User: The target is a Tat pathway signal sequence domain protein from Stappiaceae, possibly just one domain of it.

Target sequence: MRFSQIAAAYATALLMAGTAPAQSQQETPHISLELNKLEASGTACRLSFVMENRSSQDIDAASYEIVVFGKNDVINQMSVFDFGVLPQDKTIVRQFELSNLTCEGTGKLLINGPAGCSTEFVSGHCTTPLSLQSQTSVSLIQ

Starting nanobody, numbered sequentially like the target: DVQLQASGGGSVQAGGSLRLSCVASQNISIFGTMGWYRQVPGSQRERVALIYGDYTKYAGSVEGRFTISRDNAKNSIYLQMNNLKPEDSAVYYCRAIKGKVYWGQGTQVTVSS

The two are predicted to dock like this:
Amino acid sequence: MRFSQIAAAYATALLMAGTAPAQSQQETPHISLELNKLEASGTACRLSFVMENRSSQDIDAASYEIVVFGKNDVINQMSVFDFGVLPQDKTIVRQFELSNLTCEGTGKLLINGPAGCSTEFVSGHCTTPLSLQSQTSVSLIQ
Amino acid sequence: DVQLQASGGGSVQAGGSLRLSCVASQNISIFGTMGWYRQVPGSQRERVALIYGDYTKYAGSVEGRFTISRDNAKNSIYLQMNNLKPEDSAVYYCRAIKGKVYWGQGTQVTVSS
């Protein structure tokens, strides 16, 4: 008996089995949204978000209703943040300024839900789940 | 509160051109993304063009034919539409975001063969 006959048949089967299970577990579509930096801007606070679109489609008009809390867990403001276009497989930075709150006075941010969604207009961000992170002392929650 | 006024629609033969205008009631420098969307009856509104600062993006079906621009001094964005096709016939809406989502009233574009 020679190893060549057995190796050819088994190599084909092993390659087929090894590829299918791993790919299915890594393919859950999502948007990664990271609060990366806070910067004082006079009496305001500039927020930098780092985003990745890890979904199967370009996202053209990503906007979210965000509730900004002060340090005492009291709502400071609620506003729609426009993250705009999120191309597939691209890292994008978007910046926003909180004009009524200092960085030191900012407690946490709640992503209250997608904005600009209706029965007349559904964008990819309306149905694509978020994965949230913060590199700062300010929590980013949903 | 912000009002968006879209205009410049009309009827044109295939291969023709139109320029849409959207005038805001406030200084447009306060907005992040602004853009043009279109809707045919019975369908969802679809993105045509977006502008964010100097960044622009187009739907694949209009790329190379349509150009979005902004003029902060006139509080306006524009959509220059060249080489129009019957498939471009729709109601066109401008959209802007600042704290809320604002839509203009539509302007009808009709392209005949």

Expert: All structures and outcomes here come from computed predictions of the interface, with no affinity ever measured.

User: Would G53R be expected to help or hurt the interaction with the target?

Expert: Hurt, by the prediction. G53, in CDR2, has no steady target contact, yet with arginine there the complex cannot be modelled reliably. The loop may need glycine's small size or flexibility. The starting design remains the best so far.

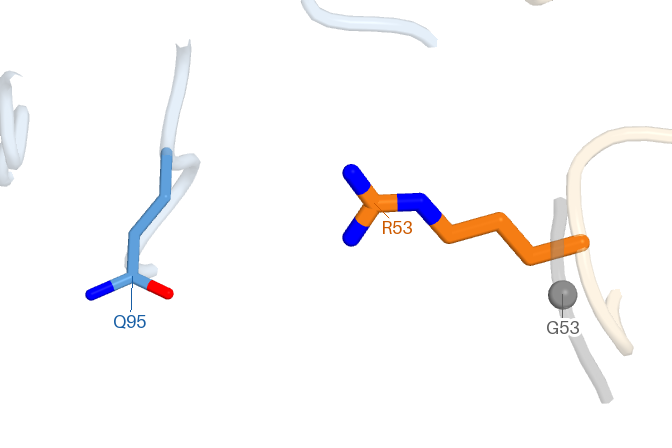
G53R near target Q95, with the old side chain gray, the new one orange and target residues blue. In every panel, a dashed line is a polar contact in that particular model; only those that persist from model to model count as bonds in the text.

User: Is predicted binding preserved, improved or reduced following Y52S?

Expert: Reduced, so the edit is dropped. Y52, in CDR2, rests against target R94, and the serine variant has no dependable pose. Serine keeps a hydroxyl but probably lacks the reach and flat surface that suit an arginine partner.

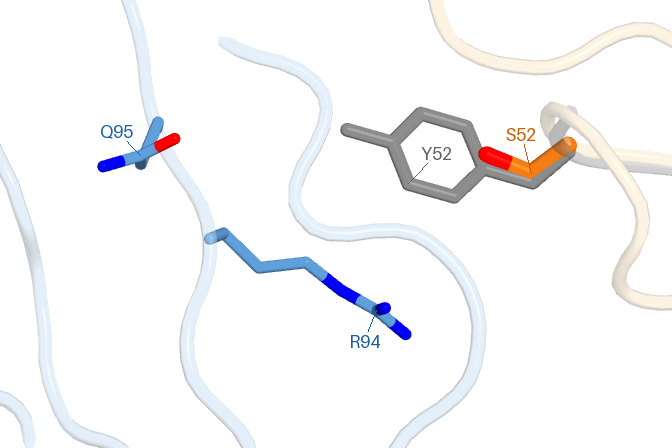
Y52S laid onto the earlier design's pose, with target R94 and Q95.

User: Can K57E be regarded as beneficial for engaging the target?

Expert: No, it is predicted to be highly detrimental, and K57 stays. This CDR2 lysine forms salt bridges with target D58 and D60. Glutamate leaves the binding arrangement uncertain, probably because it turns attraction to that acidic loop into repulsion.

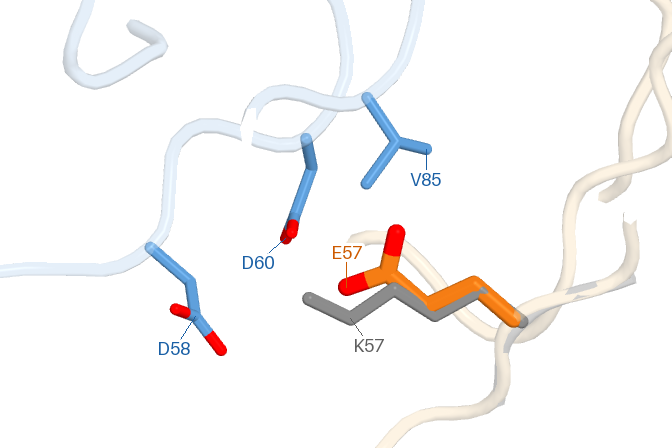
K57E laid onto the earlier design's pose, with target D58, D60 and V85.

User: Would L50Y be considered an affinity-maturing edit?

Expert: No, it erodes predicted affinity and is set aside. L50, in CDR2, nestles against target D60 and V85, whereas tyrosine yields no trustworthy complex. Its larger, rigid ring may fit poorly where leucine sits.

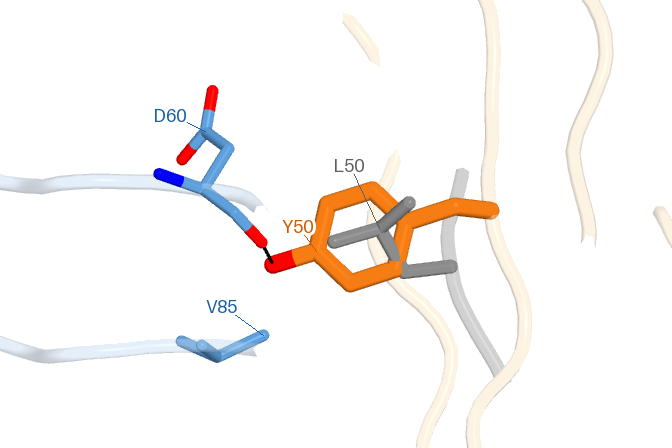
L50Y with target D60 and V85.

User: Verdict on Y52P/V101G?

Expert: Detrimental in the prediction, so neither is kept. Y52 leans on target R94, and V101, in CDR3, on target G116. The variant finds no convincing placement. Both edits remove packing surface and change backbone flexibility, so either could be responsible.

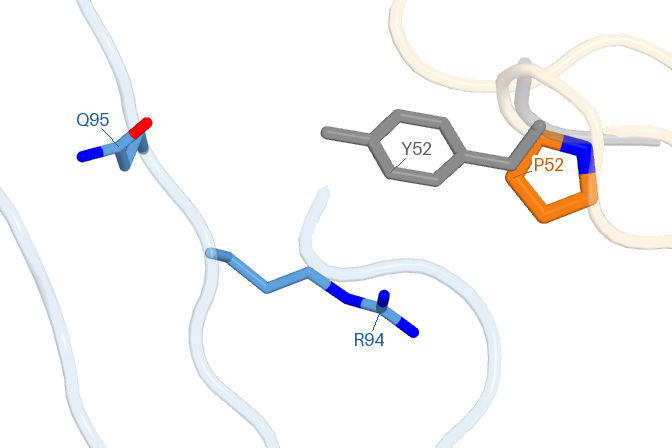
Y52P, from the double edit, laid onto the earlier design's pose near target R94 and Q95.

User: Does Y52R/Y55F compromise binding relative to the best design so far?

Expert: Yes, it is expected to, and the starting design stands. These CDR2 tyrosines touch target R94 and V85 respectively, and the variant's pose is unreliable. Arginine facing R94 could be repelled, while phenylalanine only removes a hydroxyl, but their effects are not separated.

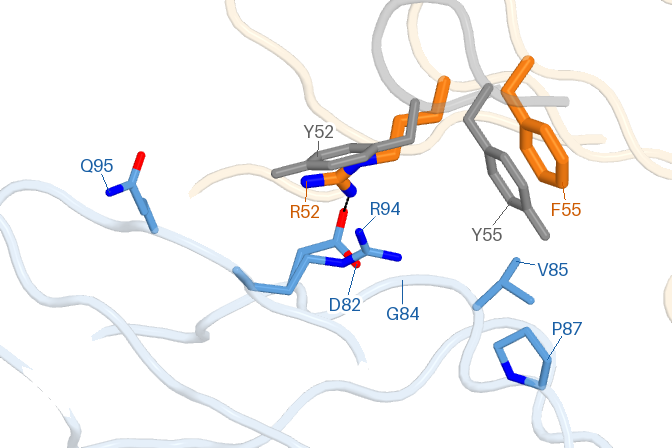
Y52R/Y55F with target residues including D82, V85 and R94.

User: Would M34T/G99N help or hurt?

Expert: Help, according to the prediction, making this the best design so far. Position 34, in CDR1, has no lasting target contact before or after. Position 99, in CDR3, keeps its backbone-to-backbone hydrogen bond with target V80. These contacts do not explain the gain, and neither edit can be credited alone.

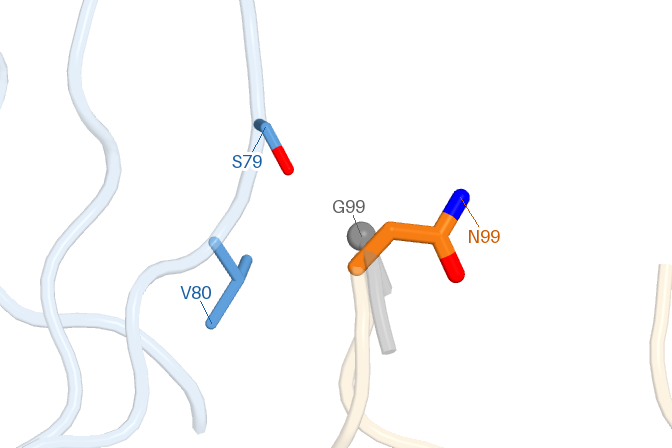
G99N, from the double edit, with target S79 and V80.

User: With those carried forward, is binding preserved, improved or reduced following Y52L/N99L?

Expert: Greatly reduced, as modelled, so both are discarded. In the best design so far, Y52 lies against target G84 and R94, while N99 bonds to the backbone of target V80. With two leucines, no credible pose emerges. Losing the aromatic ring could matter, as could disturbing the backbone pairing.

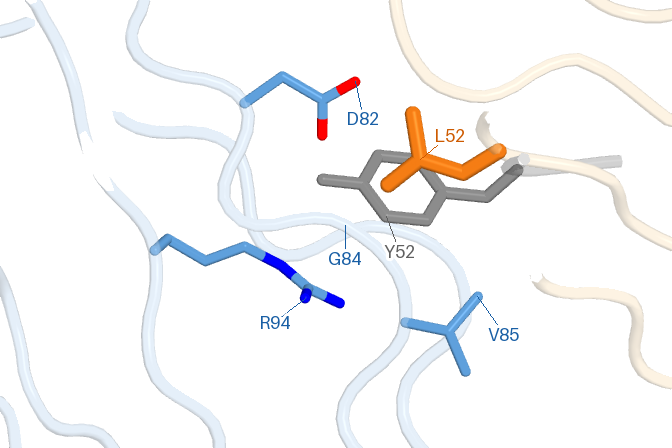
Y52L, from the double edit, with target D82, G84, V85 and R94.

User: Can K98Q be regarded as beneficial?

Expert: Yes, it is predicted to be beneficial, and it joins M34T/G99N in the best design so far. Lysine and glutamine at this CDR3 position both only graze target V80. The edit removes a positive charge at the edge of the interface, but the contacts offer no clear reason why that helps.

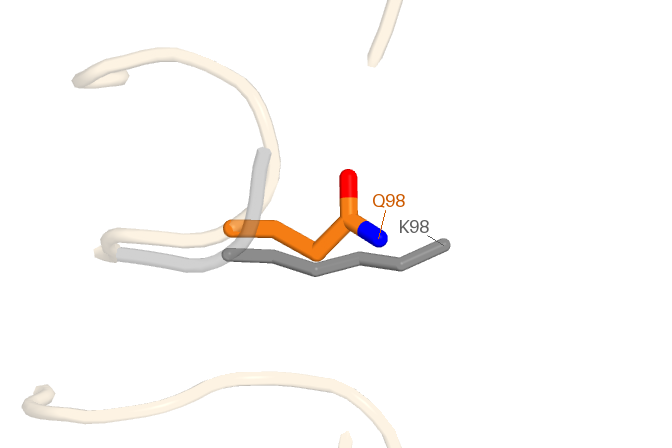
K98Q, with no target residue close enough to be drawn.

User: Would L50G count as affinity-maturing?

Expert: No, predicted affinity falls sharply, so L50 stays. Leucine fills the space beside target D60 and V85, while glycine makes no persistent contact. It probably leaves a gap. Together with the tyrosine result, this suggests a site that is particular about size and shape.

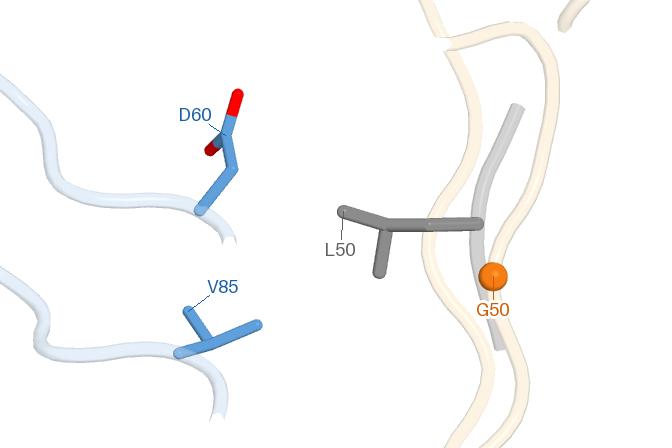
L50G with target D60 and V85.

User: Verdict on T33I?

Expert: Strongly detrimental in the prediction, and not retained. T33, in CDR1, touches target A61 and hydrogen-bonds to target D82 through both its backbone and its side chain. The isoleucine variant cannot be placed with confidence. Isoleucine is branched like threonine but is larger and has no hydroxyl, so it likely deprives the aspartate of a polar partner.

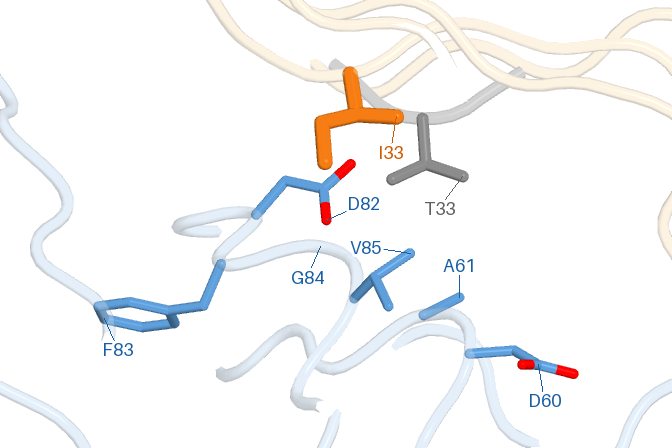
T33I with target residues including A61 and D82.

User: Does N99D compromise binding relative to the best design so far?

Expert: Yes, the prediction is worse, so N99 stays. The backbone hydrogen bond with target V80 survives and therefore does not account for the decline. Aspartate has nearly the shape of asparagine, which suggests that its negative charge is unwelcome on this fairly acidic face of the target.

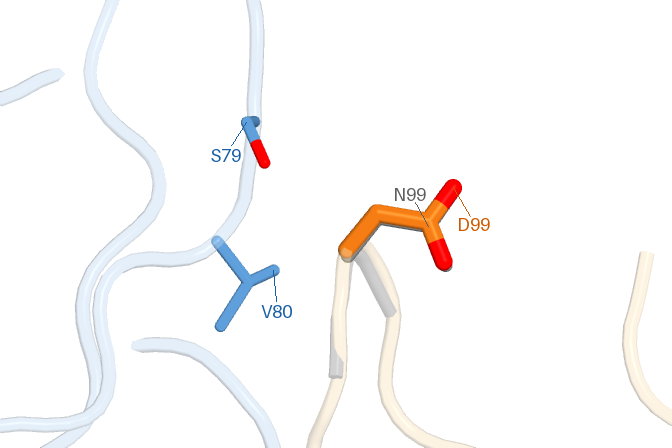
N99D with target S79 and V80.

User: Would L50E help or hurt?

Expert: It is predicted to hurt a great deal and is dropped. In place of leucine's packing with target D60 and V85, glutamate brings a negative charge close to D60, where repulsion is likely. Elsewhere, binder K57 gains packing against D60, while framework W103 loses its contact with target F121.

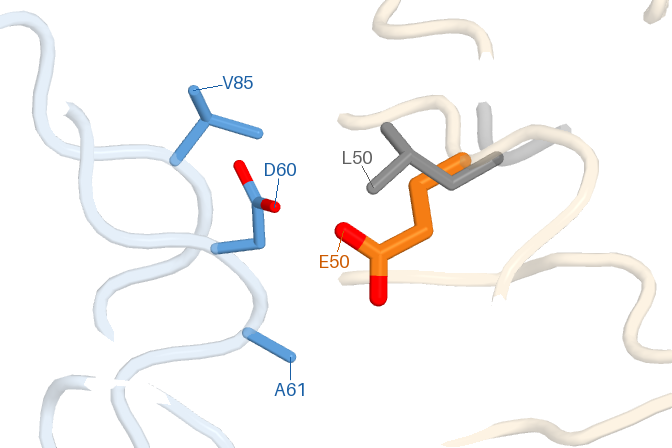
L50E with target D60, A61 and V85.

User: Is binding preserved, improved or reduced following N99H?

Expert: Markedly reduced in the prediction, so asparagine is kept. Histidine still makes the backbone hydrogen bond with target V80, leaving the loss unexplained by contacts. Its ring may be too bulky here. As with aspartate, preserving that bond is not enough.

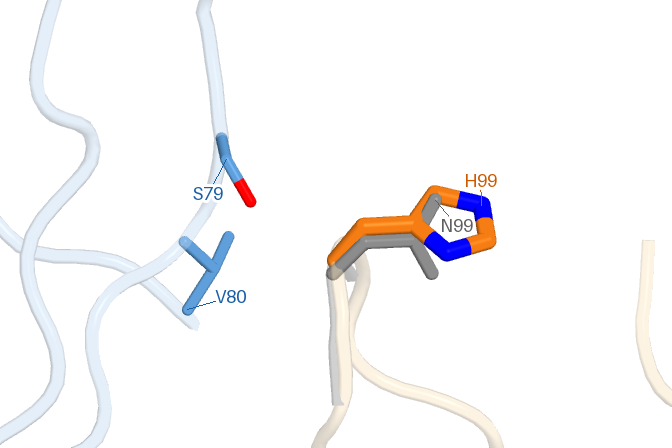
N99H with target S79 and V80.

User: Can Y52W/I97V be regarded as beneficial?

Expert: No, the pair is expected to be very detrimental, and neither is adopted. In the best design so far, Y52 packs with target G84 and R94 and also hydrogen-bonds to R94. Tryptophan retains only the R94 packing. In CDR3, valine at 97 still meets target D82, as isoleucine does. The lost tyrosine contacts are a plausible cause, though the shorter valine may contribute.

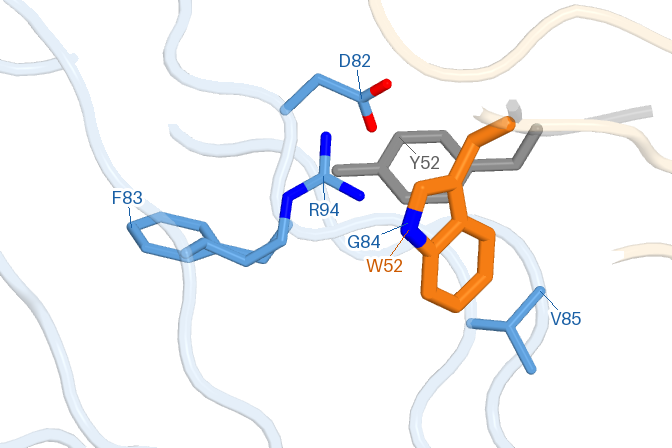
Y52W, from the double edit, with target residues including G84 and R94.

User: Would R95I be considered affinity-maturing?

Expert: No, it severely erodes predicted affinity, and arginine stays. Binder R95, at the base of CDR3, only brushes target A61, G116 and F121, yet isoleucine leaves no well-defined pose. Such light contacts hardly explain this. The arginine may support the loop's shape or supply useful positive charge near the acidic surface.

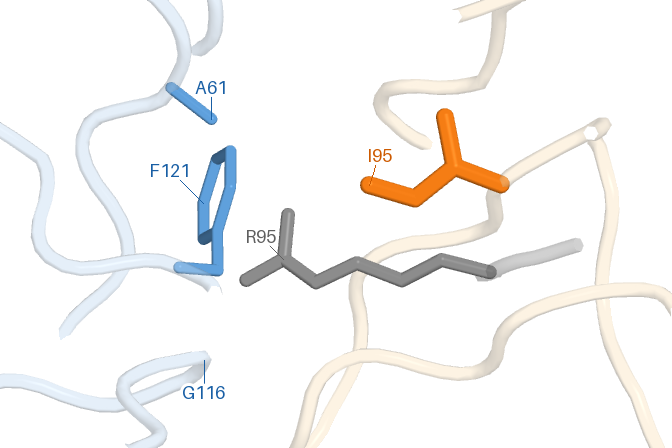
R95I with target A61, G116 and F121.

User: Verdict on Y55L?

Expert: Beneficial in the prediction, so it joins M34T/K98Q/G99N in the best design so far. Leucine keeps tyrosine's contact with target V85, a natural partner for a nonpolar side chain. Binder Y52 gains packing against target F83, while framework R47 stops packing against target D60 but keeps its salt bridge. The smaller residue may let CDR2 settle more snugly.

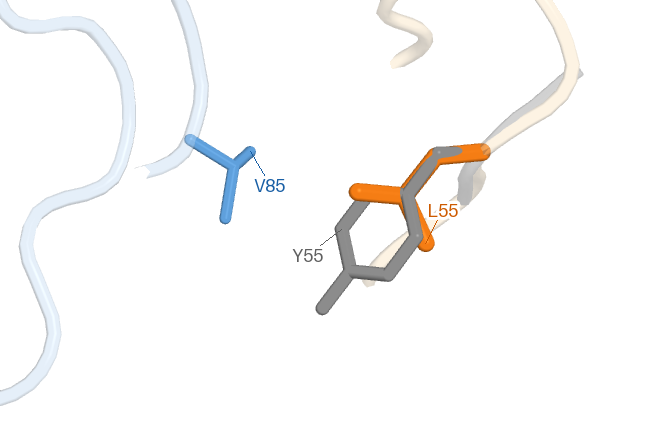
Y55L with target V85.

User: Does L50K/L55M compromise binding relative to the best design so far?

Expert: Yes, heavily, as computed, and both edits are discarded. Before them, L50 rests on target D60 and L55 on target V85. Afterwards the nanobody adopts a different pose, with K50 forming salt bridges to target D58 and E120 and a hydrogen bond to target Q88, and M55 making no steady contact. The new polar contacts apparently fail to make up for the original fit, though neither edit can be blamed alone.

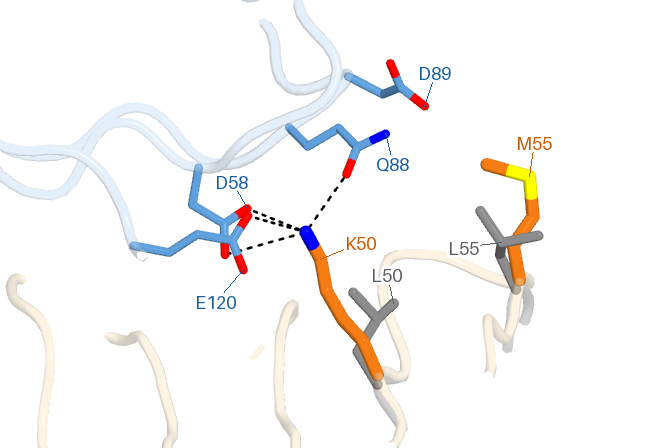
L50K/L55M with the old binder laid onto the new pose, showing target D58, Q88, D89 and E120.

User: Which design is best overall?

Expert: The one carrying M34T/Y55L/K98Q/G99N. Its predicted binding is far better than that of the starting design, and its interface is modelled with confidence.

Final sequence: DVQLQASGGGSVQAGGSLRLSCVASQNISIFGTTGWYRQVPGSQRERVALIYGDLTKYAGSVEGRFTISRDNAKNSIYLQMNNLKPEDSAVYYCRAIQNKVYWGQGTQVTVSS

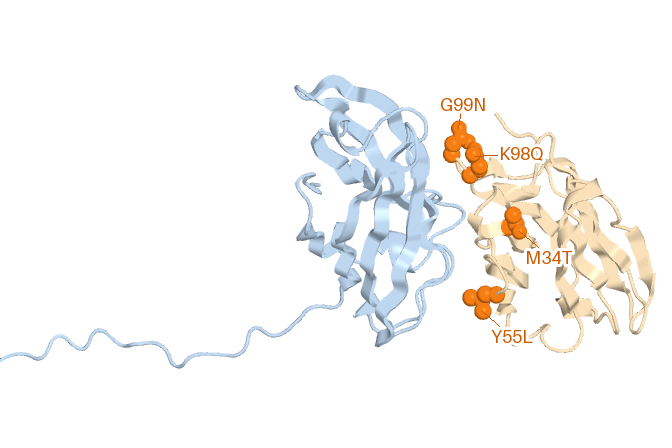
The whole final complex, with the target pale blue, the binder pale orange and side chains that differ from the start as orange spheres.

User: What does this target want from a binder?

Expert: The predictions favor charged and polar partners for its aspartates, with closely fitted packing around them. Binder K57 and R47 form salt bridges with target D60, and T33 offers a small hydrogen-bonding side chain to target D82, which I97 also contacts. Leucine suits positions 50 and 55, against target D60 and V85 respectively. Tyrosine at 52 covers target F83, G84 and R94 and hydrogen-bonds to R94, and every design replacing it fares worse.

In CDR3, position 99 pairs with the backbone of target V80, where neutral asparagine is favored over aspartate or histidine, and glutamine is preferred to lysine at 98. V101 lies against target A115 and G116. The framework contributes too, although no edit tests it: Y37 and W103 pack with target F121, Q44 hydrogen-bonds to the backbone of target T119, and R45 meets target E120 with a backbone hydrogen bond and a salt bridge.

The predictions argue against negative charge at binder positions 50, 57 and 99, against shrinking or enlarging L50, and against losing the hydroxyl of T33. They also favor keeping binder G53 and R95, even though these make little or no direct contact with the target.